Side-chain changes in a nanobody against a bacterial DUF503 protein

The target is a bacterial DUF503 domain-containing protein: MRIAAITFRLHAPWVHSLKEKRMIVKSIIGKLQSRFHVSAAEIDEQDTHQIIVVGVAAIVPHNAQADSLMDKISRFVEENCEAEIIDEEREVR

The starting nanobody, numbered sequentially and not by an antibody scheme, is: DVQLVESGGGLVQPGGSLRLSCAASESIAGIYALAWYRQGPGEQRELVAVIYRKGSTYYADSVKGRFTISRDNAKNMVYLLMSNLRPEDTAVYYCNRNERIPWGQGTQVTVSS

Predicted complex (target, then binder):
């Protein structure tokens, strides 16, 4: 059993309020949870309006499935999030 | 790690143009975002422009319409085309990904008559 974990750092330069940020965060977390069997949450930079840091984690049987899932999640976020990905970090535990 | 080296700065008159270059030591095709920053005398470093992997861009209000960021993944280059330069554009310009340390040496742009 492995845990696949991804941290996304997202940039939303049009965001000027915490309310606007929260809407984007809720949207991408909801989409992730609806499409994949994952845990997802905002994990850092809560007070920075234009930077969003979202963590995503899932249980997978082997490293090959972890890599495949993480690739699918990354493409999904890039295609379905209003904010732009500026960095990601992956881990398999 | 990817090293980013800035070049192309110089002395230019107001209204002039310059193209800055940023050479990467490795492929940039997989890098989600690359950016230009600048730091004027006695000022904090500020974000100037971002180019994302998808090709979309962001510009600071102070440079919109005058500056153009681009990336050439085949050559591992990022460019900043600066037009209609003003004295307040005088700064050391830096290329970076996600504000990672260490910063490069930068390239000096001086706009003076």
């Amino acid at each position: 059993m492995r845990i696949a974990a991804i941290t996304f750092r997202l940039h939303a330069p049009w965001v000027h309020s915490l309310k606007e940020k929260r809407m984007i965060v809720k949207s991408i977390i909801g989409k992730l949870q609806s499409r994949f069997h994952v845990s997802a949450a905002e994990i850092d930079e809560q007070d920075t309006h234009q930077i969003i840091v979202v963590g995503v984690a899932a249980i997978v049987p082997h490293n090959a499935q972890a890599d495949s899932l993480m690739d699918k999640i990354s493409r999904f976020v890039e295609e379905n999030c209003e904010a732009e990905i500026i960095d990601e970090e992956r881990e398999v535990r | 790690d990817v090293q980013l080296v800035e070049s192309g700065g110089g002395l230019v008159q107001p209204g002039g143009s310059l193209r800055l270059s940023c050479a990467a030591s490795e492929s940039i095709a997989g890098i989600y975002a690359l950016a230009w920053y600048r730091q004027g005398p006695g000022e904090q470093r500020e974000l100037v422009a971002v180019i994302y992997r998808k090709g979309s861009t962001y510009y600071a209000d102070s440079v919109k319409g005058r500056f153009t960021i681009s990336r050439d993944n085949a050559k591992n280059m990022v460019y900043l085309l600066m037009s209609n330069l003003r004295p307040e554009d005088t700064a050391v310009y830096y290329c970076n990904r996600n504000e990672r340390i260490p910063w490069g040496q930068g390239t000096q742009v001086t706009v003076s008559s």

All structures and effects on binding here are computed predictions, not measurements.

Trial 1 makes the change Lys54→Arg in the binder's CDR2. The lysine lies against the target's helical Glu78, hydrogen-bonds to its backbone and forms a salt bridge with target Glu84. The predicted effect is that binding gets neither stronger nor weaker. Arginine keeps the hydrogen bond and the salt bridge, so either long cation seems to serve. The starting design remains the template, the design on which changes are made.

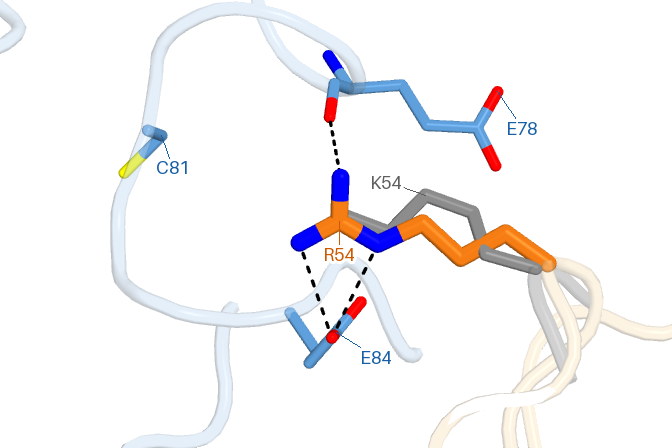
Lys54→Arg, with the old side chain in gray, the new one in orange and target Glu78, Cys81 and Glu84 in blue. The close-ups each come from a single predicted structure, whose polar contacts are dashed; the text follows the consensus of the predictions, so the two can differ.

Trial 2 moves next door with Arg53→Tyr, replacing a residue that forms a salt bridge with target Glu78. This is likely a large setback. The variant cannot be placed reliably on the target, but the simplest reading is that a neutral ring cannot stand in for the charge pair.

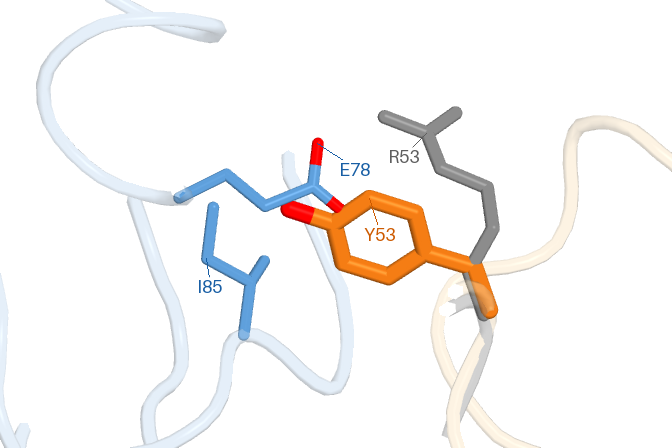
Arg53→Tyr, overlaid on the template's pose beside target Glu78 and Ile85.

Trial 3 combines Arg53→Ile and Tyr58→Thr in CDR2, where the arginine pairs with target Glu78 and the tyrosine rests on Pro13 in a target loop. The pair is predicted to hinder binding severely, and no dependable complex emerges. Losing the charge at 53 would fit trial 2, though the smaller side chain at 58 may also contribute.

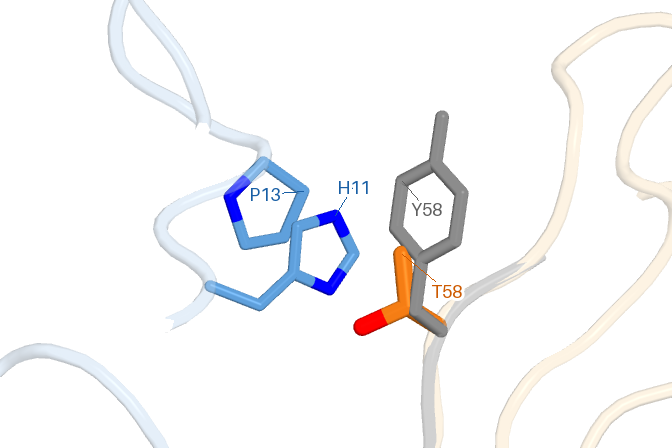
Tyr58→Thr, overlaid on the template's pose beside target His11 and Pro13.

Trial 4 makes Tyr32→Val in CDR1. The tyrosine lies along the target strand from Ile85 to Glu88 and hydrogen-bonds to Glu88. The variant is expected to bind far worse. Its position is uncertain, but valine is presumably too short to cover that stretch, and it has no hydroxyl to offer the glutamate.

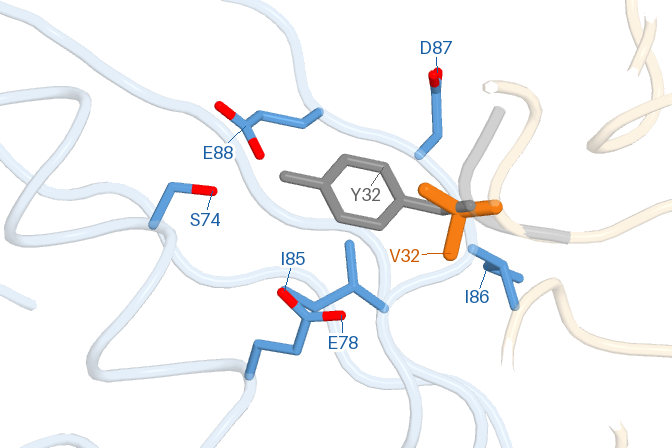
Tyr32→Val with target Ser74, Glu78 and Ile85 through Glu88.

Trial 5 makes Asn98→Trp in CDR3, where the asparagine hydrogen-bonds to target Arg9 and Asp87. The predicted effect is that binding gets stronger. Tryptophan gives up those bonds and settles against target His11 and Ile86. Covering these strand residues with a broad ring probably repays more than polar contacts that must compete with water. Trp98 joins the template.

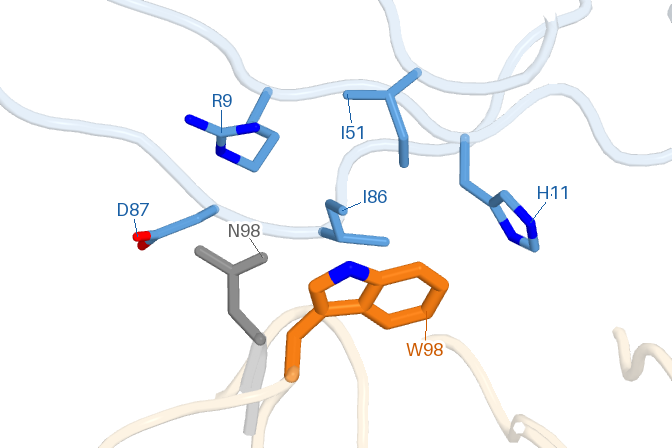
Asn98→Trp with target Arg9, His11, Ile51, Ile86 and Asp87.

Trial 6 pairs Ala33→Phe in CDR1 with Tyr52→Trp in CDR2. Both original residues touch target Ile86, and the tyrosine also leans on target Glu84 and hydrogen-bonds to His11. Together they are likely a major setback. The model finds no convincing arrangement. Crowding around Ile86 is plausible, as both side chains grow, but neither can be singled out.

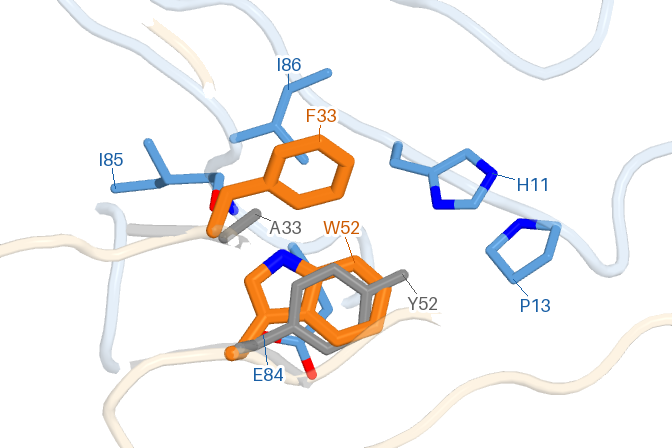
Tyr52→Trp and Ala33→Phe, overlaid on the template's pose near target His11, Glu84 and Ile86.

Trial 7 makes Tyr52→Lys and Arg100→Ser, replacing the ring that meets target His11, Glu84 and Ile86 and the CDR3 arginine that pairs with target Asp87. In the model this greatly hinders binding, leaving the docking unresolved. The cost could come from the missing ring, the missing salt bridge or both.

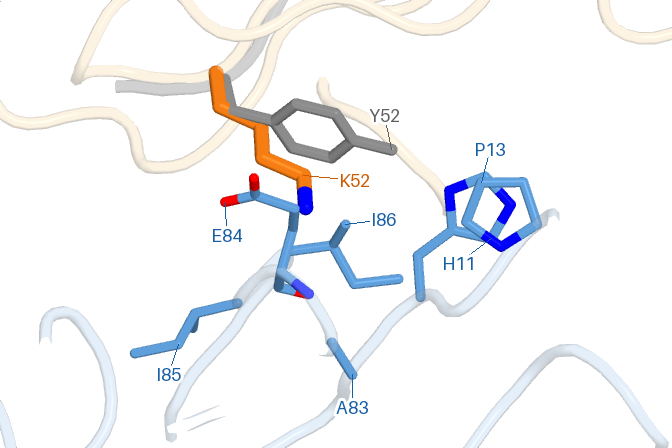
Tyr52→Lys, overlaid on the template's pose near target His11, Glu84 and Ile86.

Trial 8 brings Tyr32→Val and Lys54→Arg together. The tyrosine covers the target's Ile85 to Glu88 strand, and the lysine spans target Glu78 and Glu84. The variant is predicted to bind far worse, with no trustworthy contacts to inspect. Given how each change behaves alone, the valine is the likelier cause, and Trp98 apparently cannot compensate.

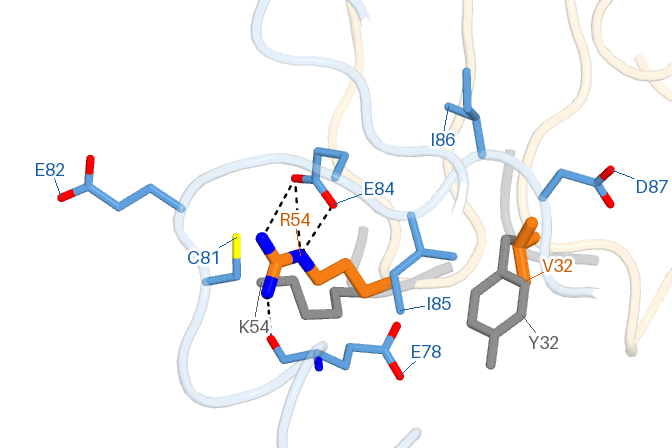
Tyr32→Val and Lys54→Arg with target Glu78 and Glu84 through Asp87.

Trial 9 makes Tyr58→Ile and Arg97→Leu. In this template the tyrosine rests on target His11 as well as Pro13, while the CDR3 arginine only grazes target Ile86. The combination is likely a large setback, and its geometry is undetermined. A branched side chain may fit the proline less well than a flat ring, or Arg97 may help shape CDR3.

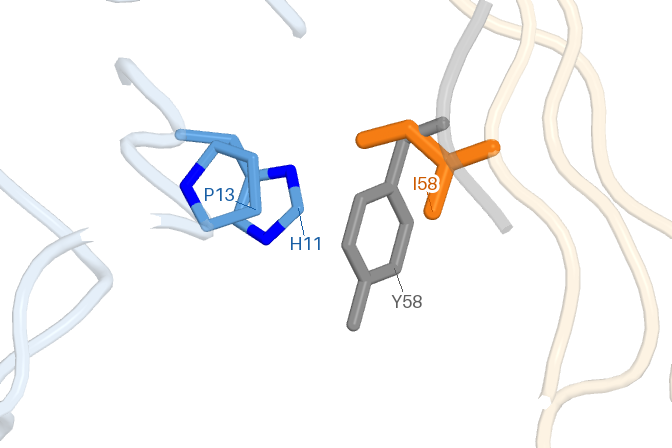
Tyr58→Ile with target His11 and Pro13.

Trial 10 combines Ala33→Trp, at the contact with target Ile86, and Lys54→His, at the link to target Glu78 and Glu84. These changes are computed to hinder binding badly. No clear binding mode remains. Tryptophan may not fit where a methyl group sits, and histidine, shorter than lysine and mostly neutral, would be a poor partner for Glu84.

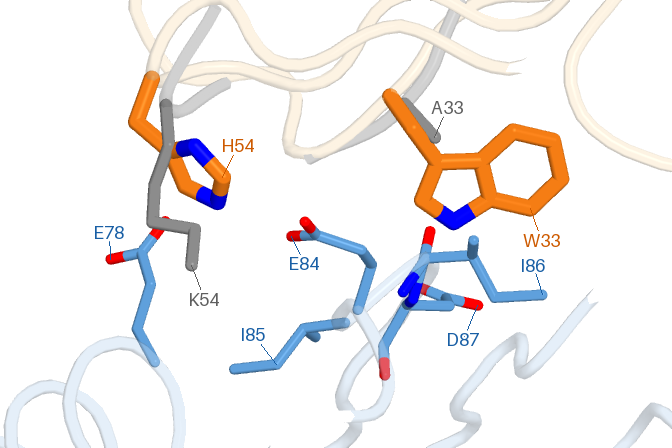
Ala33→Trp and Lys54→His, overlaid on the template's pose near target Glu78, Glu84 and Ile86.

Trial 11 pairs Lys54→Arg with Ser56→Asn in CDR2. The lysine reaches the target's Glu78 backbone and Glu84, and the serine hydrogen-bonds to that same Glu84. The variant is predicted to bind better. Arg54 now hydrogen-bonds to the target backbone at Glu78, Cys81 and Glu82 while keeping the salt bridge, Asn56 retains the hydrogen bond to Glu84, and both lie against that glutamate. A guanidinium group suits a cluster of carbonyls, but arginine alone is neutral in trial 1, so the gain may come from the asparagine or from the combination in this template. Both changes are carried forward.

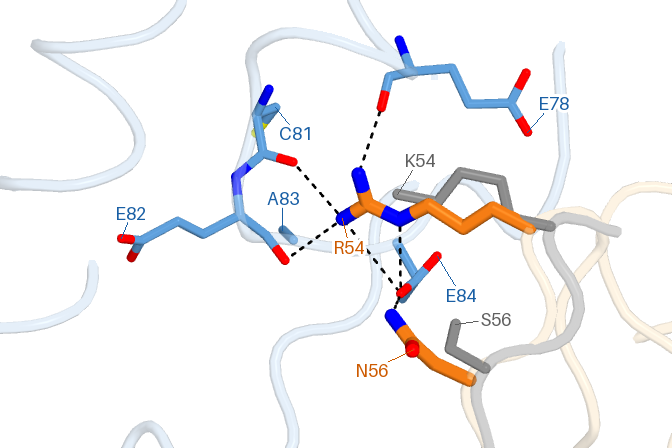
Lys54→Arg and Ser56→Asn with target Glu78, Cys81, Glu82 and Glu84.

Trial 12 makes Tyr52→Phe and Tyr58→Arg. Tyr52 hydrogen-bonds to target His11, and Tyr58 lies against that histidine and target Pro13. The expected effect is that binding gets much weaker. The nanobody finds no well-defined seat, perhaps because position 52 loses its hydroxyl, or because a flexible cation replaces the ring on the proline.

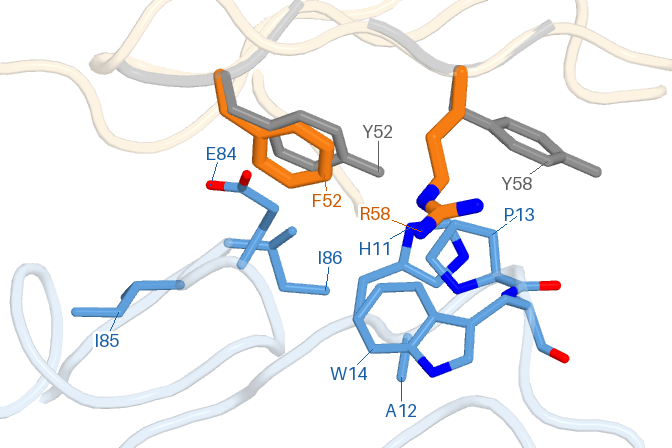
Tyr52→Phe and Tyr58→Arg, overlaid on the template's pose near target His11, Pro13, Glu84 and Ile86.

Trial 13 makes Tyr58→Trp, over target His11 and Pro13, and Arg100→Tyr, at the salt bridge to target Asp87. This is likely a setback. Trp58 keeps the same partners, whereas Tyr100 makes no lasting contact with the target. That points to the lost salt bridge, although a cost from the larger ring at 58 is not excluded.

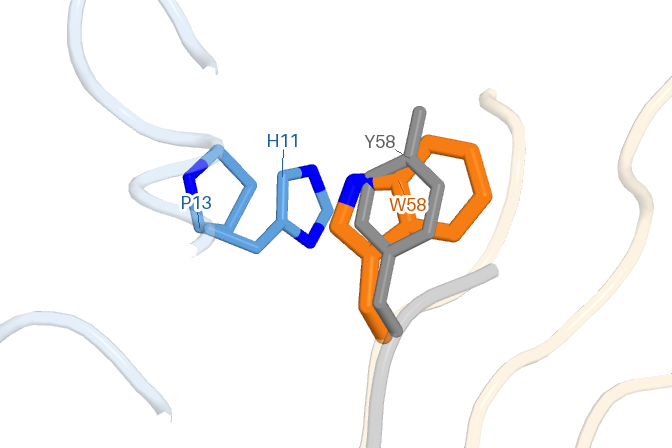
Tyr58→Trp with target His11 and Pro13.

Trial 14 combines Tyr52→His and Tyr58→Phe. Both tyrosines meet target His11, with the first also on Glu84 and Ile86 and the second on Pro13. The pair is predicted to hinder binding substantially. Phe58 preserves its contacts, and His52 still hydrogen-bonds to His11 and touches Glu84. However, His52 no longer reaches Ile86, and the binder's Tyr32 loses contact with target Asp87. A hydrogen bond from position 52 may therefore be insufficient without the nonpolar contact.

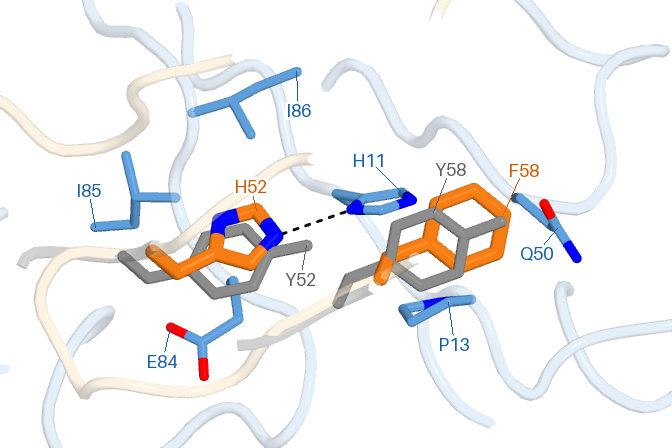
Tyr52→His and Tyr58→Phe with target His11, Pro13, Glu84 and Ile86.

Trial 15 makes Val50→Ile and Tyr58→His in CDR2. The valine has no persistent contact with the target, while the tyrosine covers target His11 and Pro13. The variant is expected to bind better. Ile50 just brushes target His11 and Ile86, and His58 stays on Pro13 alone. The extra carbon at 50 may fill a small gap, but these contacts do not clearly explain the gain or assign it to either change. Both enter the template.

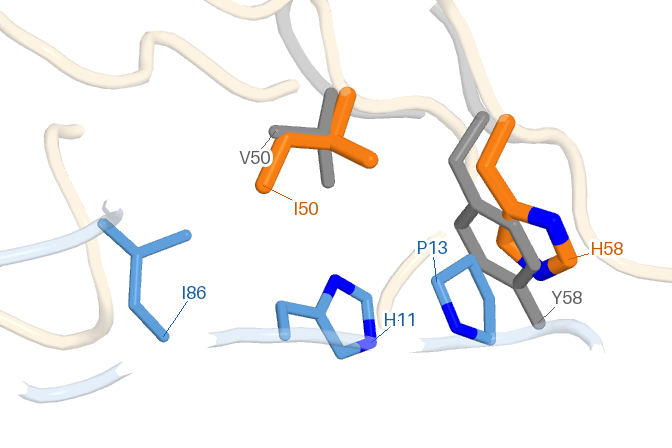
Tyr58→His and Val50→Ile with target His11, Pro13 and Ile86.

Trial 16 makes Tyr52→Phe, at the hydrogen bond to target His11, and His58→Asp, at the contact with target Pro13. The computed effect is that binding gets far weaker, and no reliable structure results. Besides the missing hydroxyl, aspartate offers the proline little surface and may be unwelcome near an already acidic site.

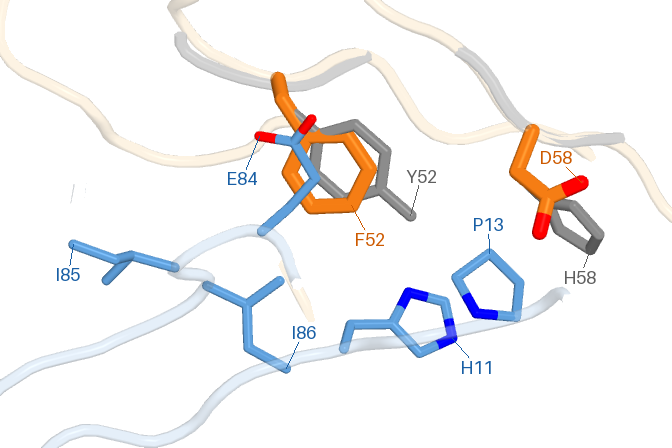
Tyr52→Phe and His58→Asp, overlaid on the template's pose near target His11, Pro13 and Glu84.

Trial 17 makes the single change Arg54→Val. The arginine ties the target's Glu78, Cys81 and Glu82 backbone to the Glu84 side chain. This is likely a severe setback, with no credible placement on the target. Valine lacks the reach, charge and hydrogen-bond donors that lysine and arginine share, which probably accounts for it.

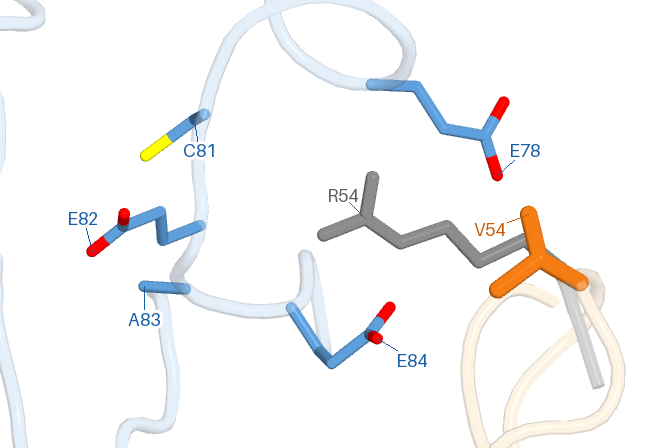
Arg54→Val, overlaid on the template's pose near target Glu78, Cys81, Glu82 and Glu84.

Trial 18 pairs Tyr52→Phe with His58→Tyr, altering the hydrogen-bond partner of target His11 and the ring on target Pro13. The variant is predicted to bind far worse, and its orientation is uncertain. Tyrosine at 58 is tolerated in earlier templates, so suspicion falls on Phe52, although those templates lack Ile50.

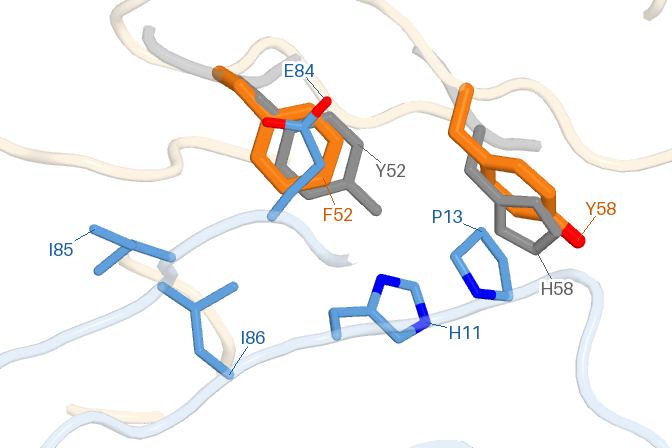
Tyr52→Phe and His58→Tyr with target His11, Pro13, Glu84 and Ile86.

Trial 19 combines Tyr52→Phe with Asn56→Ser. The tyrosine engages target His11, Glu84 and Ile86, and the asparagine both touches and hydrogen-bonds to Glu84. In the model, the pair strongly hinders binding. Ser56 keeps its hydrogen bond. Phe52 sits against His11 and Glu84 but has neither the hydrogen bond nor the Ile86 contact, and the binder's Trp98 leaves His11 as its His58 comes against it. Every variant with Phe52 fares badly, which suggests that the hydroxyl holds this region in register, though that change is never tested alone.

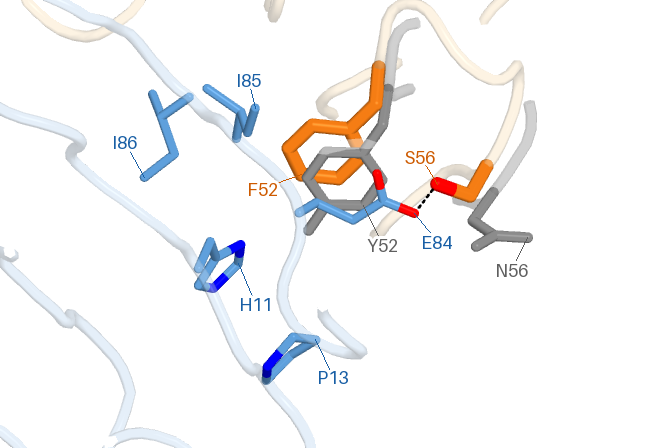
Tyr52→Phe and Asn56→Ser with target His11, Pro13, Glu84 and Ile86.

The best design is the template from trial 15, carrying Val50→Ile, Lys54→Arg, Ser56→Asn, Tyr58→His and Asn98→Trp. It is predicted to bind far better than the starting nanobody, and its interface is modelled with confidence.

Its sequence is: DVQLVESGGGLVQPGGSLRLSCAASESIAGIYALAWYRQGPGEQRELVAIIYRRGNTHYADSVKGRFTISRDNAKNMVYLLMSNLRPEDTAVYYCNRWERIPWGQGTQVTVSS

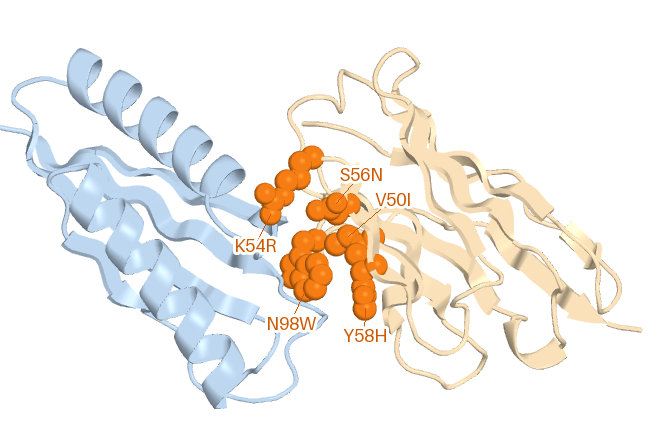
The whole final complex, with the target in pale blue, the binder in pale orange and the side chains that differ from the start as orange spheres.

For this target, the predictions favor aromatic cover over the strand surface around His11 and Ile86, bordered by positive charges facing the acidic residues. The binder's Tyr32 lies along target Ile85, Ile86 and Glu88, its Tyr52 combines a hydrogen bond to target His11 with contact on Glu84 and Ile86, and its Trp98 covers target His11, Ile51 and Ile86. Around these, the favored residues are Arg53 for target Glu78, a long cation at 54 for target Glu84 and the nearby backbone, and probably Arg100 for target Asp87. Arg54 does best alongside Asn56, and a ring at 58 seems to suit target Pro13, with His58 and Ile50 favored as a pair.

The clearest things to avoid are shrinking Tyr32 to valine and putting uncharged residues at 53 or 54. Replacing Tyr52, even with another ring, putting bulk at 33, and removing the ring at 58 or the charge at 100 are also disfavored, though that evidence comes only from paired changes.